Researcher: The target is bacterial Immunity protein 22.

Target sequence: MEQEGFVSVWAGVFETDQALKEYFDDIAGRDISPFSLDFFDGCDIYPFDIDFSERSVHEFTTDPEVLVCHYSEGTAIGPELKKLFPQGLEQPCNTAILVYNYRYDPEESGFNPNAPVTFLGAVPCDLD

Starting binder: GLSEEMYNFIKRVIKVLKEFDFSGMSLEERFAIVKANAGGEKFTEDEAEVAAEIVRIAAKRRQ

Computed backbone of the complex, before any changes:
Amino acid sequence: MEQEGFVSVWAGVFETDQALKEYFDDIAGRDISPFSLDFFDGCDIYPFDIDFSERSVHEFTTDPEVLVCHYSEGTAIGPELKKLFPQGLEQPCNTAILVYNYRYDPEESGFNPNAPVTFLGAVPCDLD
Amino acid sequence: GLSEEMYNFIKRVIKVLKEFDFSGMSLEERFAIVKANAGGEKFTEDEAEVAAEIVRIAAKRRQ
């Protein structure tokens, strides 16, 4: 759900910048993407604002602080993710997807288990 | 963005794609199953276009 002061974070592996770009490509001019389709199995009707997100392909890491260090709010987000993954990520990832002002709850709605990304958590992130 | 009707339609398409085993099927066969099971005798032109693209995306992911 939309919630100010939170960021929801997914991590995964994309072979190229183009592959990540394609994961966010508009479907049929409807302002939905392959990423948003991975929510439709039980998510609320209201789309989150995809324009308030960041995503990039970087070097592989299991360290959640390294995973987000190049992002706008990486210094704030990294330590919060480290609390959730003190031993690091289960698998190396080269990409994070950050959705600001959104608090995703995987217990209320499913995320596609065959998606190229895995939800890590919703953590505090005050943009103002 | 999307109308409530289109959101609900997409949810039905995704549920069919999750519940059926499409192994070895062509895109045409996959779309026919989706059309038969996503709650309609007829898709609108918009619904058909959206469903066809979703079916293509889902097929690409099943490797």
């Amino acid at each position: 759900m939309e919630q100010e002061g939170f960021v929801s974070v997914w991590a995964g592996v994309f072979e190229t910048d183009q592959a990540l770009k394609e994961y966010f490509d508009d479907i049929a001019g409807r302002d939905i993407s392959p990423f948003s389709l991975d929510f439709f199995d039980g998510c609320d009707i209201y789309p989150f604002d995809i324009d308030f997100s960041e995503r990039s392909v970087h070097e592989f890491t299991t360290d959640p602080e390294v995973l987000v260090c190049h992002y706008s709010e990486g210094t704030a987000i990294g330590p919060e993710l480290k609390k959730l993954f003190p031993q690091g990520l289960e698998q190396p990832c080269n990409t994070a997807i950050l959705v600001y002002n959104y608090r995703y709850d995987p217990e209320e709605s499913g995320f596609n288990p065959n998606a190229p990304v895995t939800f890590l958590g919703a953590v505090p992130c005050d943009l103002d | 963005g999307l109308s409530e009707e289109m959101y609900n339609f997409i949810k039905r398409v995704i549920k069919v794609l999750k519940e059926f085993d499409f192994s070895g099927m062509s895109l045409e066969e996959r779309f026919a199953i989706v059309k038969a099971n996503a709650g309609g005798e007829k898709f609108t032109e918009d619904e058909a276009e959206v469903a066809a693209e979703i079916v293509r995306i889902a097929a690409k992911r099943r490797q």

Modeller: All structures and outcomes here are computational predictions, assessed at the binding interface, rather than measurements.

Researcher: Round 1 changes binder glutamate 49 to isoleucine. If I order this variant, should I expect better or worse binding?

Modeller: Neither; predicted binding is about the same. Glu49, in the binder's third helix, rests against target Ala28, which isoleucine only grazes. A hydrophobic side chain seems to offer no advantage here, so the starting design remains the current lead.

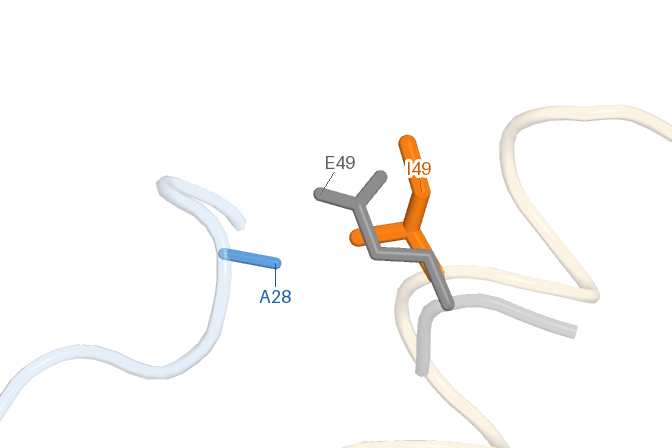
Glutamate 49 to isoleucine beside target Ala28, with the old side chain gray, the new one orange and target residues blue. Here and below, any dashes link polar atoms that lie close in one sampled model; only those that persist from model to model count as bonds in the text.

Researcher: How does glutamate 53 to aspartate rank against the current lead?

Modeller: The current lead is predicted to bind more strongly. Its Glu53, also in helix 3, lies against target Ile27 and Ala28, whereas the variant cannot be placed reliably. Aspartate keeps the charge but is one carbon shorter, so it may reach that nonpolar patch less well.

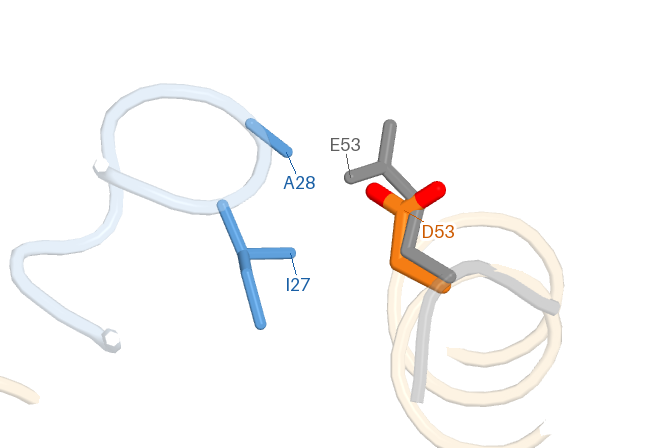
Glutamate 53 to aspartate, with target Ile27 and Ala28.

Researcher: What is the net effect of tyrosine 7 to tryptophan?

Modeller: A predicted gain in binding. In binder helix 1, Tyr7 contacts target Phe40 and Ile45, while tryptophan spans Ile32, Phe40, Tyr46 and Pro47. The larger ring probably covers this hydrophobic surface better. Binder Ile14 loses its contact with target Phe40, and binder Arg61 its hydrogen bond to target Pro34, yet the variant becomes the current lead.

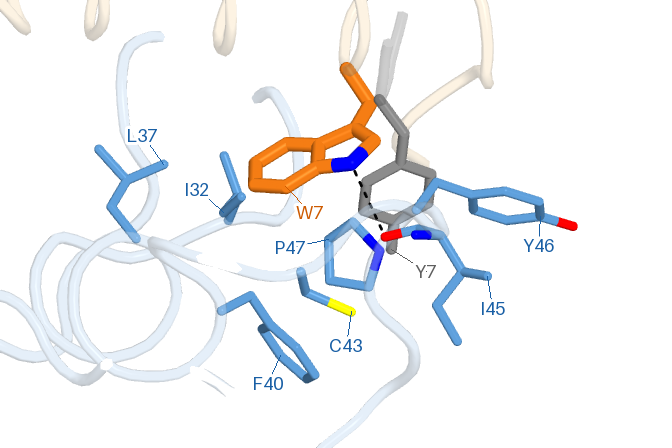
Tyrosine 7 to tryptophan among target Ile32, Phe40, Ile45, Tyr46 and Pro47.

Researcher: Does the design bind better with lysine 11 to alanine?

Modeller: No, predicted binding is far worse. Lys11, in helix 1, hydrogen-bonds to the backbone of target Asp44. Alanine's methyl group cannot do that, and it leaves no positive charge beside this acidic loop, which may explain why the variant has no dependable docked position.

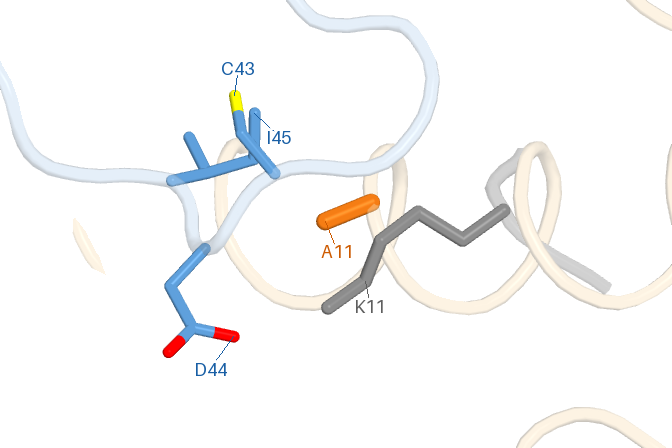
Lysine 11 to alanine, with target Cys43, Asp44 and Ile45.

Researcher: Round 5 combines glycine 1 to serine, glutamate 4 to proline, asparagine 8 to glutamine and isoleucine 14 to leucine. Does the modelled complex tighten or loosen?

Modeller: It tightens in the model, and all four edits carry forward. Binder Gln8 hydrogen-bonds to the backbone of target Asp44, where the shorter asparagine had no lasting contact. Position 1 goes from brushing target Arg30 and Asp31 to brushing Tyr46. Pro4 gives up glutamate's packing against target Tyr46, Leu14 loses light contacts with target Leu37 and Asp41, and Trp7 leaves target Ile32. The new hydrogen bond may help, but no single edit can be credited.

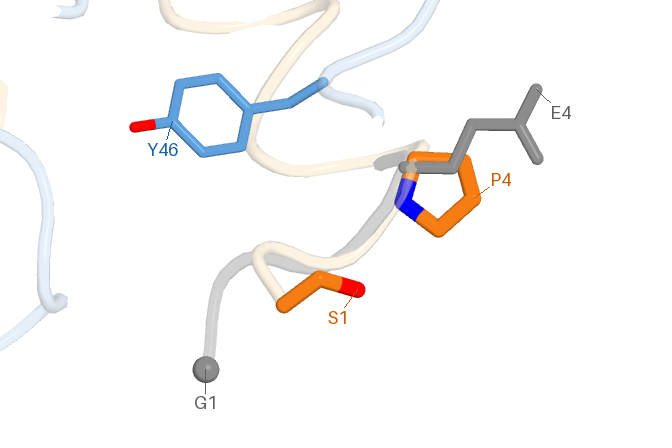
Glycine 1 to serine and glutamate 4 to proline near target Tyr46, with the old binder laid onto the new pose.

Researcher: Would valine 50 to glutamine be a better or worse binder to order?

Modeller: Far worse; expected binding drops sharply. Both side chains meet target Arg30 from helix 3, but the binder shifts. Its Leu2 leaves target Ile32 and Tyr46, its Trp7 trades target Leu37 for Ile32, and its Ile10 and Lys11 settle against target Phe40. A longer, polar side chain may fit poorly where compact valine sits.

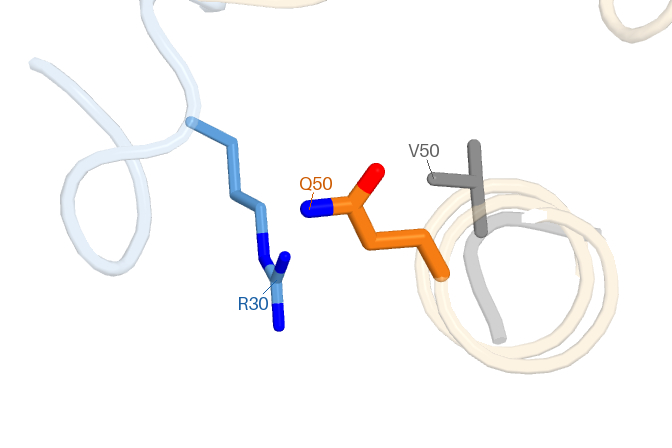
Valine 50 to glutamine beside target Arg30, with the old binder superimposed on the new pose.

Researcher: Which binds more strongly, lysine 18 to proline or the current lead?

Modeller: The current lead, by a wide predicted margin. Lys18 forms a salt bridge with target Asp41, and proline makes no lasting contact. Binder Trp7 also loses a hydrogen bond to the backbone of target Cys43, although binder Leu2 picks up target Arg30. Besides removing the charge, proline may distort helix 1, since it lacks the backbone amide hydrogen that helices rely on.

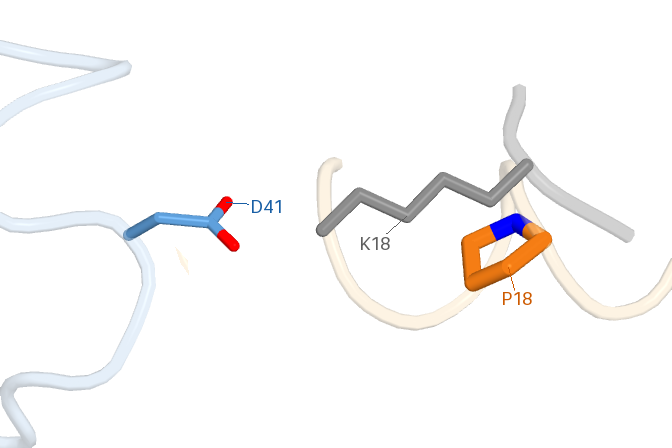
Lysine 18 to proline, with target Asp41.

Researcher: What is the net effect of reverting tryptophan 7 to tyrosine?

Modeller: A loss in predicted binding, so tryptophan stays. It now contacts target Leu37, Phe40, Ile45 and Tyr46 and hydrogen-bonds to the Cys43 backbone. Tyrosine contacts target Phe40, Tyr46 and Pro47 and bonds to the Ile45 backbone instead. Binder Arg61 regains its bond to target Pro34, but binder Gln8 loses its bond to target Asp44, and binder Glu49 its salt bridge with target Arg30. The larger ring is thus favored in two backgrounds.

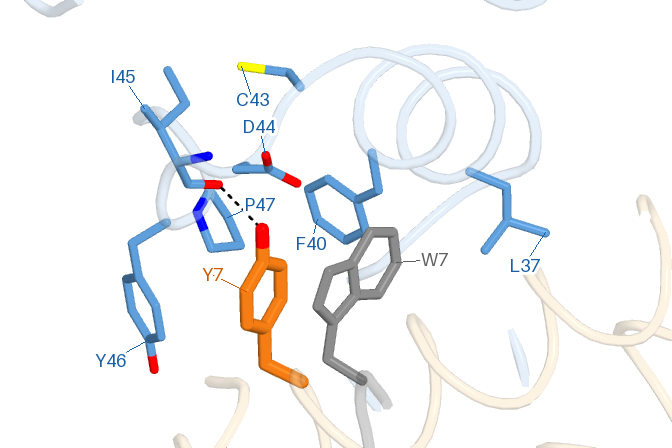
Tryptophan 7 to tyrosine, with target Leu37, Phe40 and Cys43 through Pro47.

Researcher: Is binding better with glutamate 53 to proline?

Modeller: Yes, it is predicted to improve, making this the current lead. Glu53 by now only skims target Ile27 and Ala28. Proline sits against Ile27, as does neighboring binder Ile54, while binder Ile57 loses that contact and binder Glu49 leaves target Ala28. Proline often disrupts helices, but here its compact nonpolar ring seems to suit the isoleucine opposite.

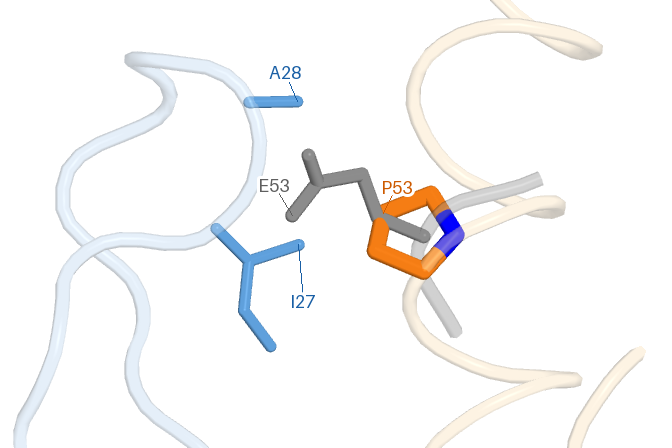
Glutamate 53 to proline, with target Ile27 and Ala28.

Researcher: Does proline 53 to arginine tighten or loosen the complex?

Modeller: It loosens the modelled complex greatly. Proline's fit against target Ile27 gives way to an uncertain placement. With aspartate and glutamate also ranking below proline, this site appears to prefer compact nonpolar packing to either charge.

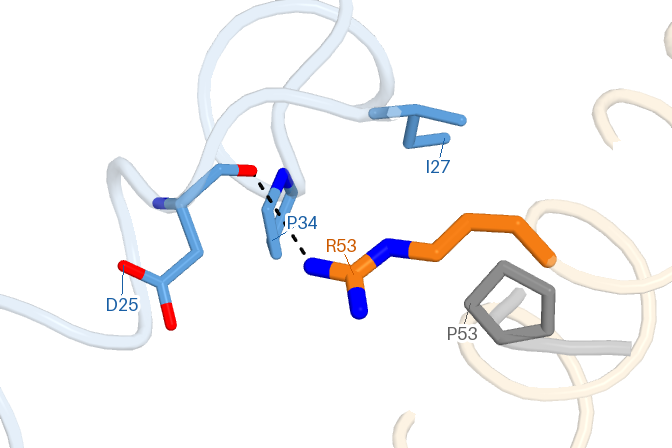
Proline 53 to arginine, with target Asp25, Ile27 and Pro34.

Researcher: Round 11 combines leucine 2 to proline, serine 23 to arginine and glutamate 45 to aspartate. Would I be ordering a better or worse binder?

Modeller: Better; predicted binding improves, and all three edits join the current lead. Pro2 keeps leucine's contacts with target Ile32 and Tyr46, while binder positions 23 and 45 have no stable contact before or after. Binder Ser1 now lies against target Tyr46 and hydrogen-bonds to target Asp49 through both backbone and side chain. Proline may steady the binder's N-terminus, though its contribution is not isolated.

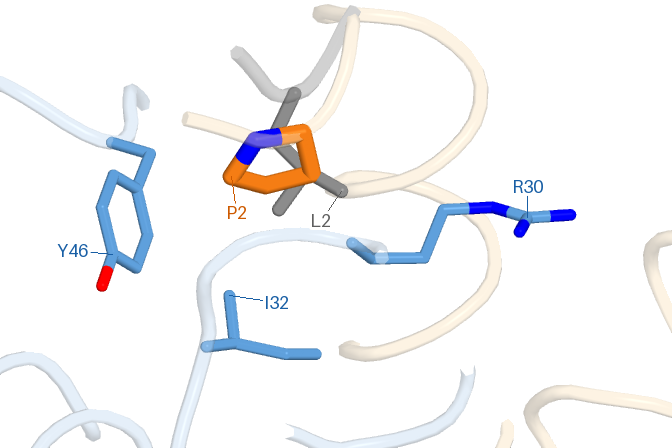
Leucine 2 to proline, with target Arg30, Ile32 and Tyr46.

Researcher: Rank lysine 60 to alanine against the current lead.

Modeller: They look equivalent in the predictions. Neither residue at this helix 3 position holds onto the target, so the lysine seems dispensable for binding. The backbone of binder Ser1 gains a hydrogen bond to target Asp31 without evident benefit, and the edit is not kept.

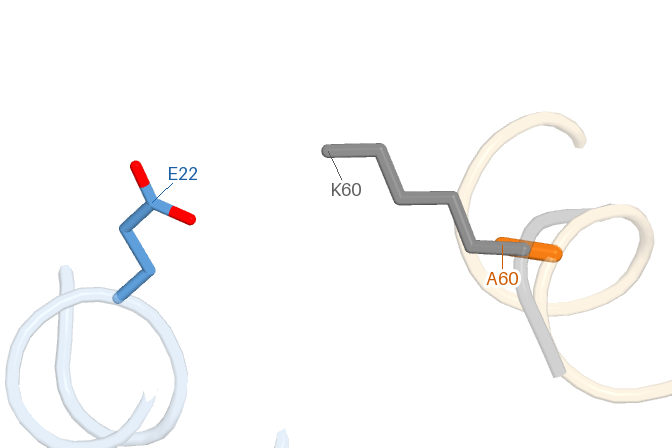
Lysine 60 to alanine, with target Glu22.

Researcher: What is the net effect of methionine 6 to tyrosine, tryptophan 7 to phenylalanine, lysine 60 to glutamine and arginine 61 to leucine together?

Modeller: A large predicted loss, with no trustworthy placement of the binder. In the current lead, Met6 grazes target Arg30, Lys60 is unengaged, Trp7 covers the hydrophobic patch and Arg61 forms a salt bridge with target Asp38. Phenylalanine cannot supply tryptophan's hydrogen bond, nor leucine arginine's charge. Either could matter, but the four effects cannot be separated.

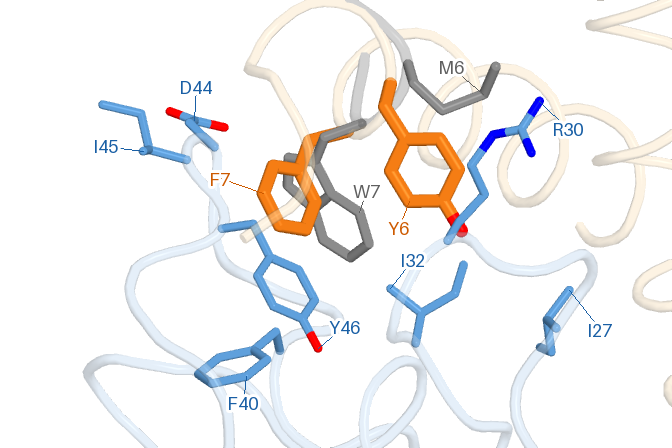
Tryptophan 7 to phenylalanine and methionine 6 to tyrosine near target Arg30, Phe40 and Tyr46, with the variant laid onto the earlier pose.

Researcher: Does it bind better with glycine replacing serine 1, plus proline 2 to isoleucine, aspartate 46 to glutamate and arginine 61 to leucine?

Modeller: No, it is predicted to bind far worse. The edits disturb Ser1's contacts with target Tyr46 and Asp49, Pro2's with target Ile32 and Tyr46, and the salt bridges from binder Asp46 and Arg61 to target Arg30 and Asp38, respectively. The new arrangement is too uncertain to show what survives or which edit matters most.

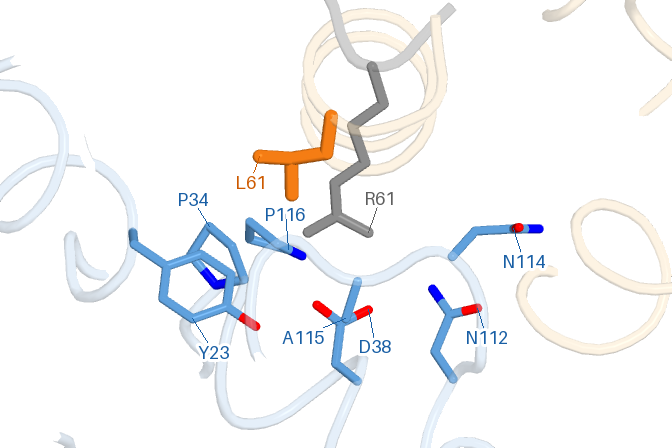
Arginine 61 to leucine in the combined variant, with target Tyr23, Pro34 and Asp38.

Researcher: Does arginine 61 to lysine make the complex tighter or looser?

Modeller: Looser, in the model. Arg61 pairs with target Asp38 from helix 3, but lysine hardly reaches it, and binder Lys11 loses its packing against target Cys43. Positive charge alone seems insufficient; arginine's length and broad guanidinium group probably matter.

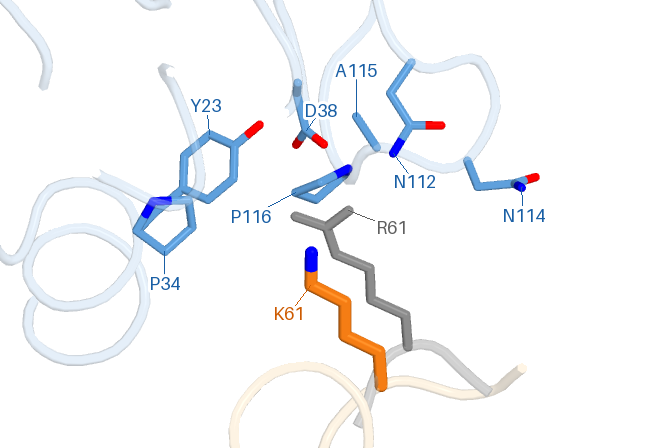
Arginine 61 to lysine, with target Tyr23, Pro34 and Asp38.

Researcher: If I order phenylalanine 22 to leucine, should I expect better or worse binding?

Modeller: Neither; computed binding is about the same, and the current lead stands. Neither side chain engages the target from this binder loop. Elsewhere, binder Lys11 swaps a salt bridge with target Asp44 for a hydrogen bond to the backbone of target Asp41, possibly an even trade.

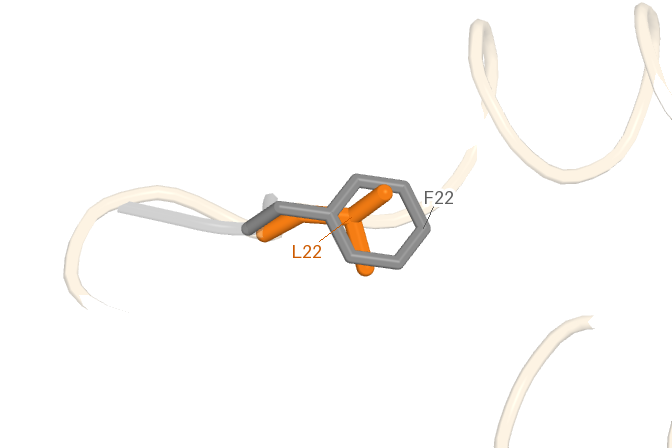
Phenylalanine 22 to leucine, with no target residue close enough to draw.

Researcher: What is the net effect of alanine 32 to asparagine, lysine 35 to glutamate and glutamate 41 to glycine?

Modeller: No net effect is predicted, and none is carried forward. The first two sit in binder helix 2 and the third in a loop. None has a persistent target contact before or after, which probably explains why even a charge reversal is tolerated.

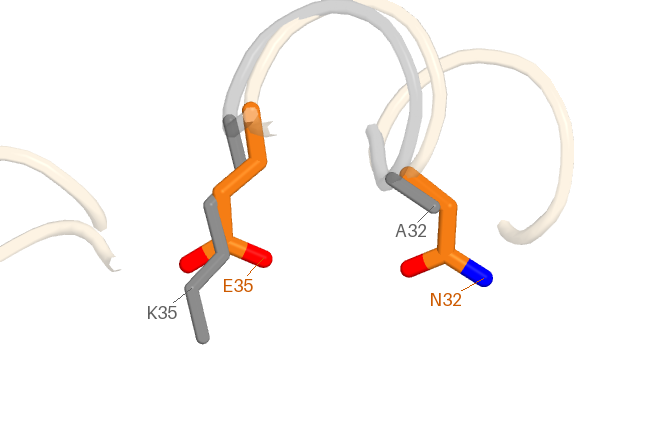
Alanine 32 to asparagine and lysine 35 to glutamate, with no target residue near enough to show.

Researcher: Does arginine 61 to leucine, on its own, improve binding?

Modeller: No, predicted binding is worse. Leucine loses the salt bridge with target Asp38 and finds no substitute. Binder Ile57 regains target Ile27, while binder Lys11 stops packing against target Asp44. The loss is smaller than in either combination containing this edit, suggesting that their other edits added to the damage.

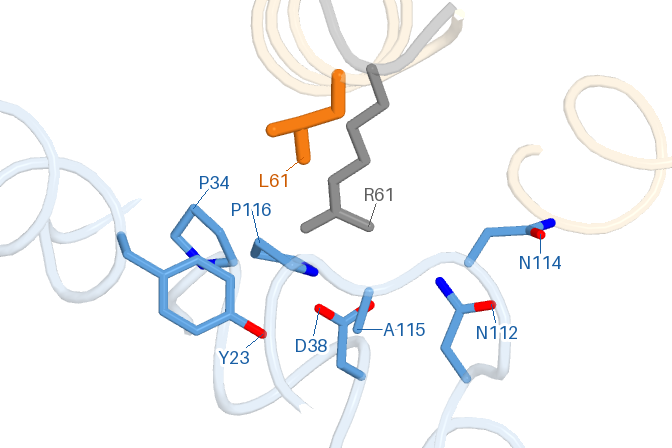
Arginine 61 to leucine alone, with target Tyr23, Pro34 and Asp38.

Researcher: Does valine 50 to glutamate tighten or loosen the modelled complex?

Modeller: The modelled complex loosens greatly. Valine rests against target Arg30, whereas the glutamate variant has no convincing bound arrangement. An acid might seem a natural partner for arginine, but glutamine also fares badly here, so compact nonpolar packing probably matters more than a possible charge pair.

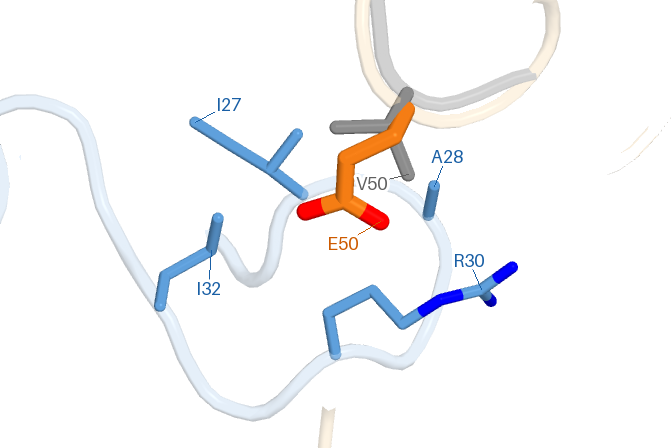
Valine 50 to glutamate near target Ile27, Ala28, Arg30 and Ile32, with the variant laid onto the earlier pose.

Researcher: Which design is best overall?

Modeller: The one from round 11, predicted to bind far better than the start. It carries Ser1, Pro2, Pro4, Trp7, Gln8, Leu14, Arg23, Asp45 and Pro53.

Final binder: SPSPEMWQFIKRVLKVLKEFDFRGMSLEERFAIVKANAGGEKFTDDEAEVAAPIVRIAAKRRQ

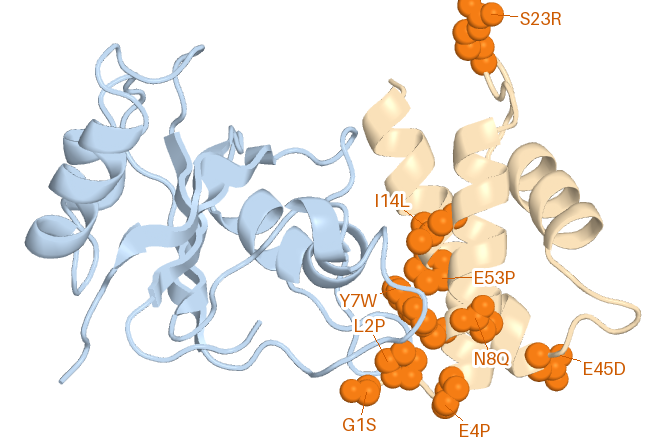
The whole final complex, with the target pale blue, the binder pale orange and side chains that differ from the start as orange spheres.

Researcher: What does this target want from a binder?

Modeller: The predictions favor hydrophobic packing flanked by well-placed charges. On binder helix 1, that means tryptophan at 7 against the target's Phe40 patch, and lysines at 11 and 18 facing target Asp44 and Asp41. On helix 3, they favor compact nonpolar residues, valine at 50 against target Arg30 and proline at 53 against target Ile27, with arginine at 61 for target Asp38.

Binder Ser1 and Gln8 add hydrogen bonds and Pro2 adds packing, though each is supported only in combination. Binder Ile54 and Ile57 extend the nonpolar contact, while Asp46 and Glu49 pair with target Arg30.

The predictions argue against tyrosine at 7, alanine at 11, proline at 18, longer polar residues at 50, charges at 53, and lysine or leucine at 61. Edits at binder positions 22, 32, 35, 41 and 60, which make no lasting target contact, leave predicted binding about where it was.